Side-chain substitutions in a minibinder against Streptococcus ATP synthase subunit delta

The starting design is a 77-residue minibinder that lays two helices against a mostly helical surface of ATP synthase subunit delta from Streptococcus. All structures and binding effects described here are computed predictions, and none has been measured.

The target sequence is: MDKKTQAVTEIYAKSLVEVALERDSVPIIYDEVRAILSVLDDQQVQDFLASKAIDLSAKSEVVRLFQESCSNYMKQFLEIILQNERQQLLYLIMKEVLKELSLKTHIFDIEVTTAVALSDDQKERLTALVEKKFALTKRNLIEKIDDEIIGGFIIKANNKVIDTSIRSQLQELKMNLK

The starting binder sequence is: MSELEKSFEEFFERMAKLIKKTKSAAAISTIVKFFGYFTRYYAGDNPEEVKFADELYERLVKVKKKQIKDNEEEENN

A model of the two together, with the target as the first chain:
């Protein structure tokens, strides 16, 4: 990403973050950014918005679809993006907003990978432990099942990792024996 | 099957998987509307491709209805 694109992205992102903080709307804005990103994380969707071969009006229709399910603050923000013809930057802007909101509020998604599904009680205990250990507040708990970890769990939040998997413990033993 | 139709099927599978991870009924509805717009945009004026896109759209609407129902049952437990 070039320096001009990064600077523009940061300007728009800071604007929405400031509104969310000043208007006490962080949980709502965070959820809306996550919902928009869940669609924009698709590579074909990203390519659509970035393509010079696709008319600005078509890109605008996509942004207006996102507006339909959003709060007034997000609707107004997306309208500013439309008015300034920044539809091609929407993905980058939303990614930056999520990053800044998480850093300023210490609210993060917690991703847990296990060999078998966790019970609701296990999820609650895990969340409390992660919130305490990483000094964060959980937004969502994202569960992934991966039987290749053999046992234990892998937790990711705020670029931090706790890995108690048996696969990782065996790899540590191999490294120590060599 | 055309390259476009293969692309539509792959996109359908990704959007269906996304819906199944989504709790918000409003967000699920947006995903389905987005899929419909996106596939119709690329289908253009080709009646065979429009029909193909519309059939996938109807399948995705069924995925939406099932997921909204499943989320409501989970919320009520």
């Amino acid at each position: 990403m070039d320096k001009k694109t990064q600077a523009v992205t940061e300007i728009y992102a800071k604007s929405l973050v400031e509104v969310a903080l000043e208007r006490d709307s962080v949980p709502i804005i965070y959820d809306e950014v996550r919902a928009i990103l869940s669609v924009l994380d698709d590579q074909q969707v990203q390519d659509f918005l970035a393509s010079k071969a696709i008319d600005l009006s078509a890109k605008s229709e996509v942004v207006r679809l996102f507006q339909e399910s959003c709060s007034n603050y997000m609707k107004q923000f997306l309208e500013i993006i439309l008015q300034n013809e920044r539809q091609q930057l929407l993905y980058l802007i939303m990614k930056e907003v999520l990053k800044e909101l998480s850093l300023k509020t210490h609210i993060f998604d917690i991703e847990v990978t296990t060999a078998v599904a966790l019970s609701d009680d296990q999820k609650e205990r895990l969340t409390a432990l992660v919130e305490k250990k990483f000094a964060l507040t959980k937004r969502n708990l994202i569960e992934k099942i991966d039987d290749e970890i053999i046992g234990g769990f892998i937790i990711k939040a705020n670029n931090k990792v706790i890995d108690t998997s048996i696969r990782s413990q065996l790899q540590e033993l191999k490294m120590n024996l060599k | 099957m055309s390259e476009l139709e293969k692309s539509f099927e792959e996109f359908f599978e990704r959007m269906a998987k996304l819906i199944k991870k989504t709790k918000s009924a409003a967000a699920i509805s947006t995903i389905v509307k987005f899929f419909g717009y996106f596939t119709r945009y690329y289908a253009g004026d080709n009646p065979e491709e429009v029909k193909f896109a519309d059939e996938l759209y109807e399948r995705l609407v069924k995925v939406k209805k099932k997921q909204i129902k499943d989320n409501e049952e989970e919320e009520n437990n």

On the binder's first helix, F11 rests against target D42 and V45, M15 against D42, and L18 against S38 and V39. Binder R14 forms a salt bridge with target D42 and, like binder S7, a hydrogen bond to target Q44.

On the second helix, binder T30 meets target F66 and S69, and binder K33 pairs with target E68. The binder's aromatic residues F34, Y37, F38, Y41 and Y42 cover a largely hydrophobic patch that includes target V39, V45, F48, I54, V62 and L65. Each step makes one substitution in the working design, meaning the best design so far, and is judged against it.

The first step is A27L, on the second helix, where the alanine only grazes target A35. Predicted binding is greatly improved, and L27 enters the working design. The leucine packs against A35, probably because its longer nonpolar side chain spans a gap that a methyl group leaves open. Elsewhere, binder F34 gains contact with target L65, while binder Y37 loses a hydrogen bond to the backbone of target A58.

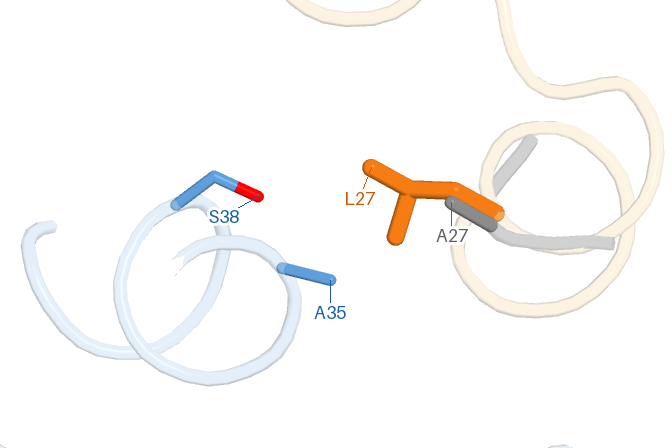
A27L is shown with the old side chain in gray, the new one in orange, and target A35 and S38 in blue. These views use one predicted model apiece and draw its polar contacts as dashes; the discussion ignores those that don't recur across predictions.

Next, F38W enlarges a binder ring that lies against target Q44 and F48. This reduces predicted binding, so F38 stays. The tryptophan touches the same residues, but contacts shift around it: some form, while binder F34 loses target V39 and L65, and binder T30 loses its hydrogen bond to target S69. The larger ring may fit only by unsettling its neighbors.

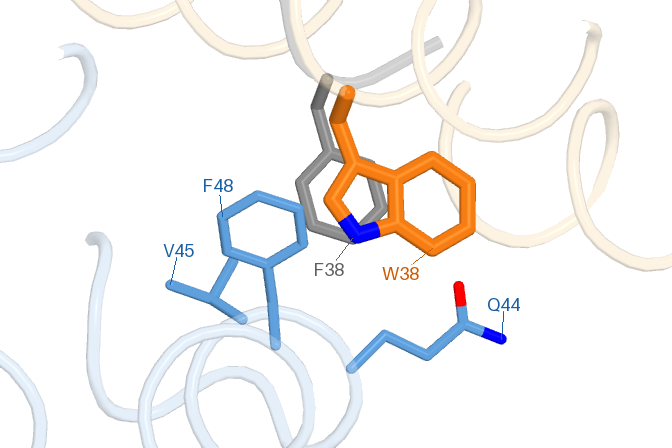
F38W is shown with target Q44, V45 and F48.

On the first helix, M15A shortens the methionine that rests against target D42. Predicted binding is sharply reduced, and the methionine is retained. The variant cannot be placed on the target with confidence, so there are no new contacts to interpret. Methionine may supply packing that seats this helix, though that is a tentative reading.

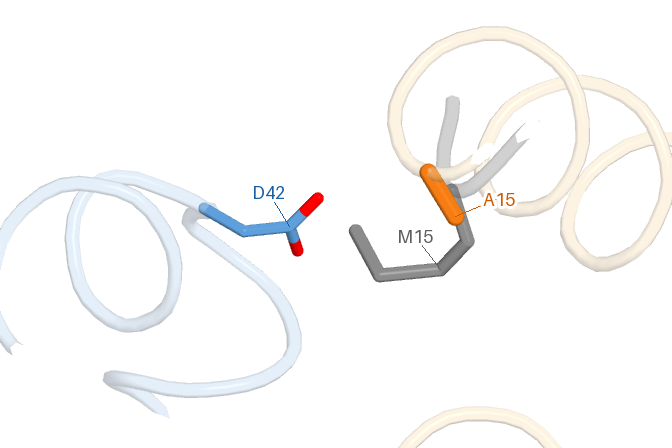
M15A is shown beside target D42.

R14Y replaces the binder arginine that makes a salt bridge with target D42 and a hydrogen bond to Q44. Predicted binding is essentially unchanged, and the working design keeps R14. The tyrosine lies against D42 and hydrogen-bonds to the backbone of target S38, while binder F34 and F38 pick up further hydrophobic contact. These gains plausibly offset the lost charge pair.

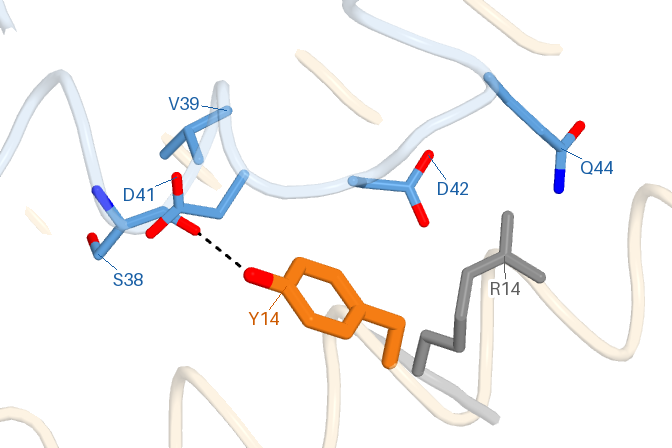
R14Y is shown among target S38, V39, D41, D42 and Q44.

K33Y puts a tyrosine in place of the binder lysine that forms a salt bridge with target E68. The result is a large reduction in predicted binding, and K33 stays. The tyrosine has no interaction with E68 and only brushes target L65. It seems to give up a charge pair for very little packing, although this step alone cannot separate the loss of the lysine from a poor fit of the ring.

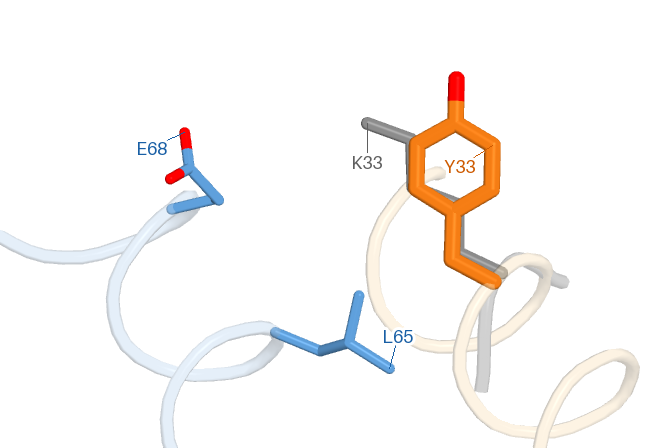
K33Y is shown with target L65 and E68.

With F34W, the substitution falls on the binder phenylalanine seated among target V39, V45, V62 and L65. Predicted binding is strongly reduced, so the substitution is dropped. Yet the tryptophan keeps those partners, adds target L40 and F66, and hydrogen-bonds to the backbone of V62. Binder T30 does lose its hydrogen bond to target S69, but the contacts do not readily explain so large a fall. Crowding by the bulky ring is one possibility.

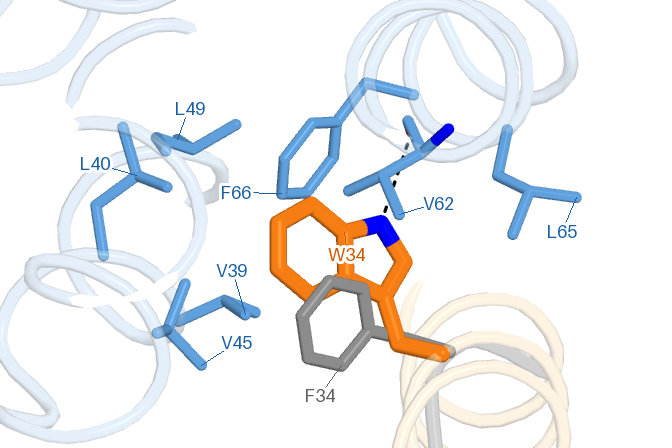
F34W is shown amid target V39, L40, V45, L49, V62, L65 and F66.

F38I exchanges the binder ring lying against target Q44 and F48 for a branched aliphatic side chain. Predicted binding improves greatly, and I38 joins L27 in the working design. The isoleucine packs against target V45 and F48. Binder F11, K33 and F34 gain contact with target Q44, L65 and F66 respectively, although hydrogen bonds to target Q44 and S69 are lost. Taken with the tryptophan result, this suggests that a compact hydrophobic residue here lets both helices settle more comfortably.

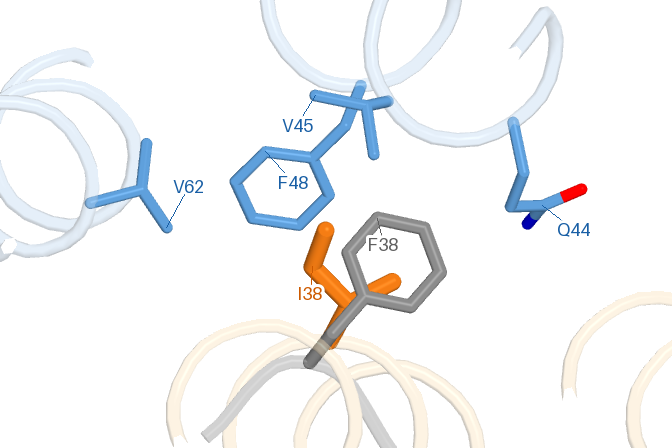
F38I is shown with target Q44, V45, F48 and V62.

At the same position, I38E introduces a negative charge where the isoleucine touches target V45 and F48. Predicted binding is heavily reduced, and I38 remains. The binder is modelled in a different pose, with the glutamate forming salt bridges to target K4 and R86. Burying a carboxylate against nonpolar residues is costly, which probably makes the original arrangement unfavorable.

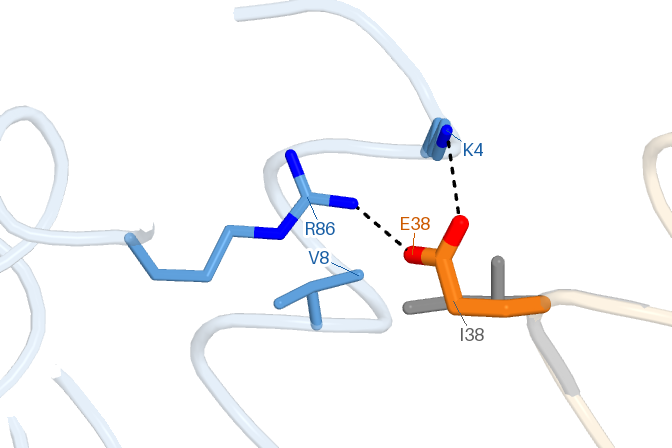
I38E is shown with the old binder laid onto the new pose, near target K4, V8 and R86.

Y42T trims the binder tyrosine that now leans on target F48 and I54. There is little change in predicted binding, and Y42 is kept. The threonine makes no lasting contact with the target, while binder S7 regains its hydrogen bond to target Q44. Either the ring contributes little at this end of the patch, or the recovered bond makes up for it.

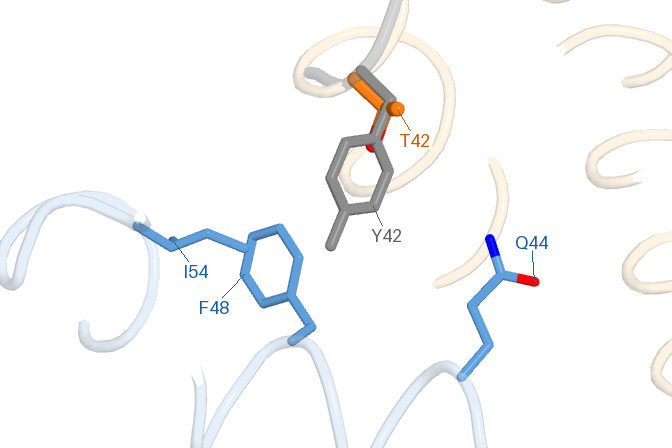
Y42T is shown with target Q44, F48 and I54.

M15E swaps the binder methionine lying against target D42 for an acidic residue of similar length. Predicted binding is reduced, so M15 stays. The glutamate brings its negative charge close to that of D42, and binder L18 loses contact with target V39. Repulsion is the likely cause. Together with the alanine result, it suggests that this position needs some bulk without a negative charge.

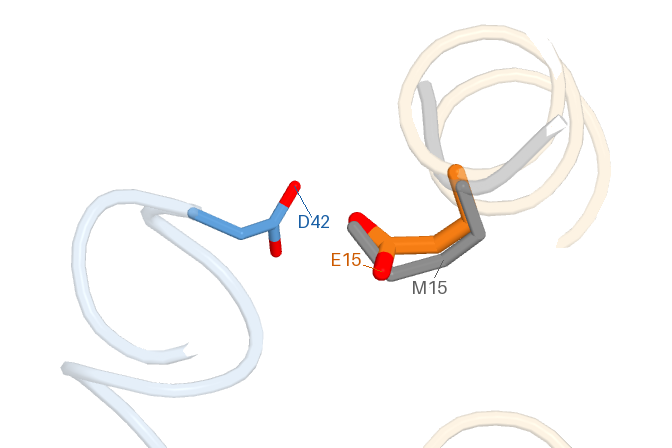
M15E is shown next to target D42.

S24N alters a serine in a binder loop that has no persistent contact with the target. Predicted binding stays about the same, and the serine is retained. The asparagine finds no steady partner either, as might be expected when one small polar residue replaces another away from the interface.

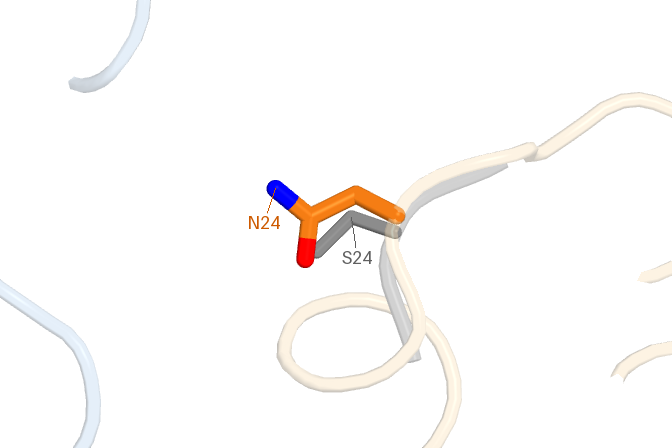
S24N is shown with no target residue near enough to be drawn.

F34I replaces the binder ring that by now touches target V39, V45, V62, L65 and F66. Predicted binding is improved, and I34 is carried forward with L27 and I38. The isoleucine keeps only V62, L65 and F66, but other binder residues engage: A26 meets target S69, I31 meets target V39, and Y41 hydrogen-bonds to target D55. A smaller side chain here apparently allows a better fit along the rest of the helix.

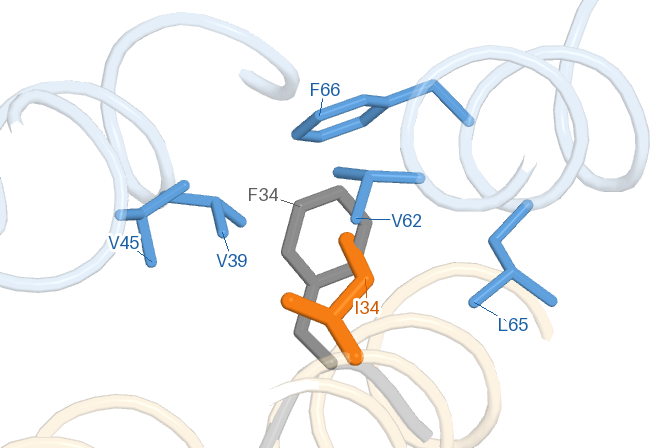
F34I is shown among target V39, V45, V62, L65 and F66.

In K33H, the residue replaced is the binder lysine that lies along target L65 and pairs with E68. This leaves predicted binding about where it was, and the working design keeps K33. The histidine packs against L65 without the salt bridge, so that bridge looks dispensable, at least in this version of the binder. The earlier tyrosine may have suffered more from poor packing than from lost charge, though it was tried before positions 34 and 38 changed.

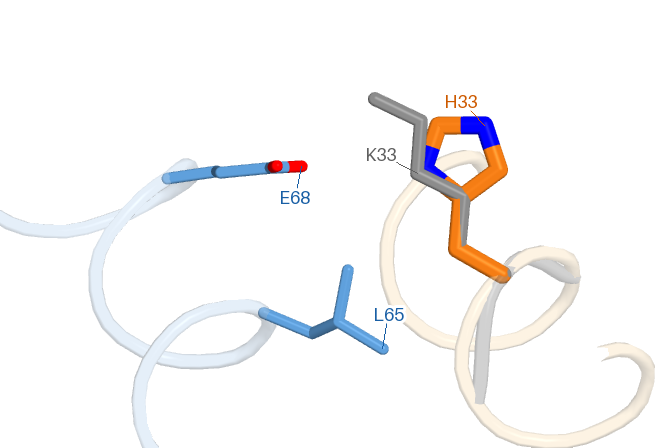
K33H is shown beside target L65 and E68.

I38V takes one carbon from the binder isoleucine that contacts target V45 and F48. Predicted binding is effectively unchanged, and I38 stays. The valine still touches F48 but no longer reaches V45. A compact, branched, nonpolar shape seems to matter more here than the extra reach.

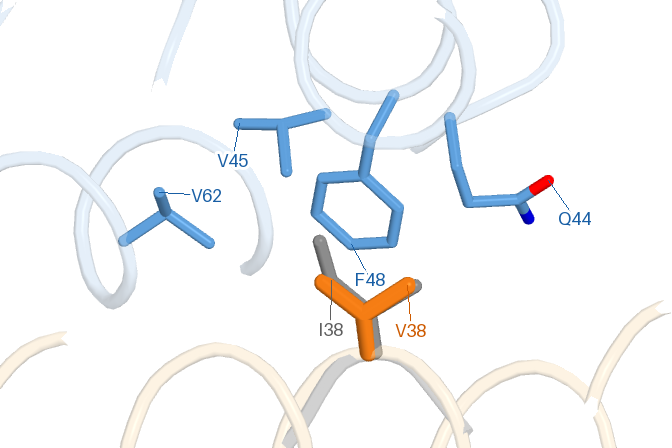
I38V is shown with target Q44, V45, F48 and V62.

Y41Q replaces the binder tyrosine that rests on target F48, I54 and A58 and hydrogen-bonds to D55. Predicted binding holds roughly steady, so Y41 is retained. The glutamine preserves contact with F48 and A58 only. Meanwhile binder I38 gains target V62, and binder A26 loses target S69. The remaining packing may be enough, with the contacts to the target loop at I54 and D55 adding little.

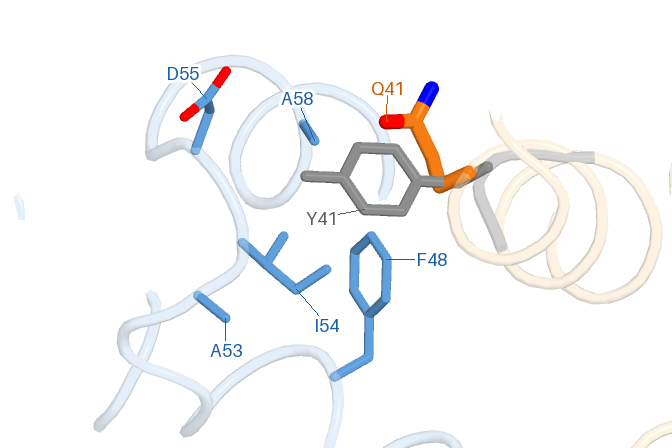
Y41Q is shown with target F48, A53, I54, D55 and A58.

I34Y places an aromatic ring where the binder isoleucine meets target V62, L65 and F66. Predicted binding is reduced, and I34 is kept. The tyrosine adds target V39 and V45 and a hydrogen bond to the backbone of V62, but binder A26 and I31 lose the contacts they gained when isoleucine arrived. As with tryptophan, a large ring touches more of the target itself, probably at the expense of the helix around it.

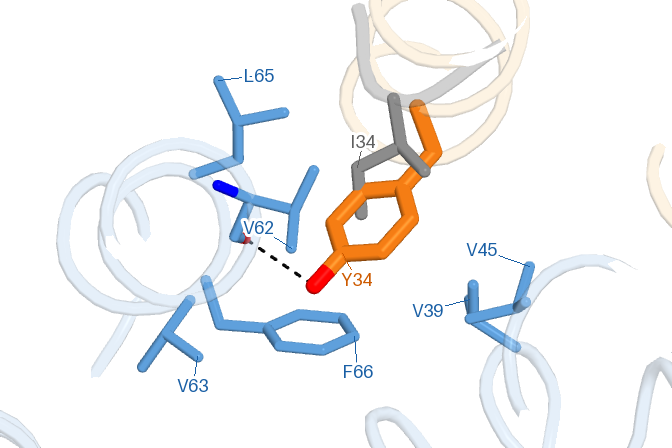
I34Y is shown amid target V39, V45, V62, V63, L65 and F66.

The best design overall carries A27L, F34I and F38I. Its predicted binding is greatly improved over the start, and its interface is modelled with confidence.

Its sequence is: MSELEKSFEEFFERMAKLIKKTKSAALISTIVKIFGYITRYYAGDNPEEVKFADELYERLVKVKKKQIKDNEEEENN

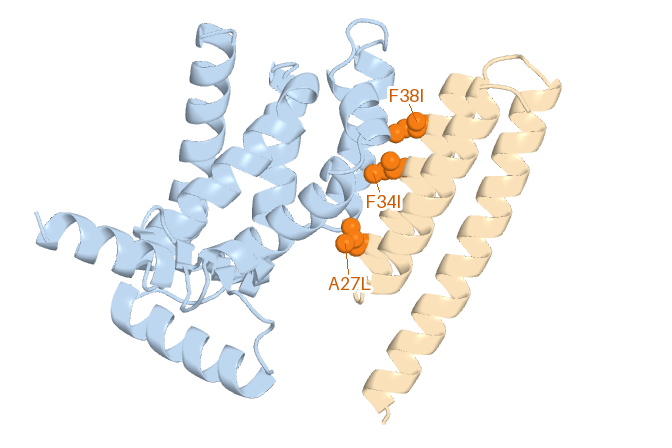
The whole final complex is shown with the target in pale blue, the binder in pale orange, and the side chains that differ from the start as orange spheres.

Against this target, the predictions favor a second helix with medium-sized aliphatic side chains: leucine at binder position 27 to reach target A35, isoleucine at 34 against target V62, L65 and F66, and isoleucine or valine at 38 against target F48. They also favor methionine at binder position 15 beside target D42, and lysine or histidine at 33 along target L65. The binder is more tolerant at positions 14, 24, 41 and 42, at least for the one substitution tried at each.

The predictions disfavor aromatic rings at binder positions 34 and 38, glutamate at 15 or 38, alanine at 15 or 27, and tyrosine at 33. On the target's hydrophobic patch, they prefer a side chain that lets its neighbors pack well to a larger one that makes more contacts of its own.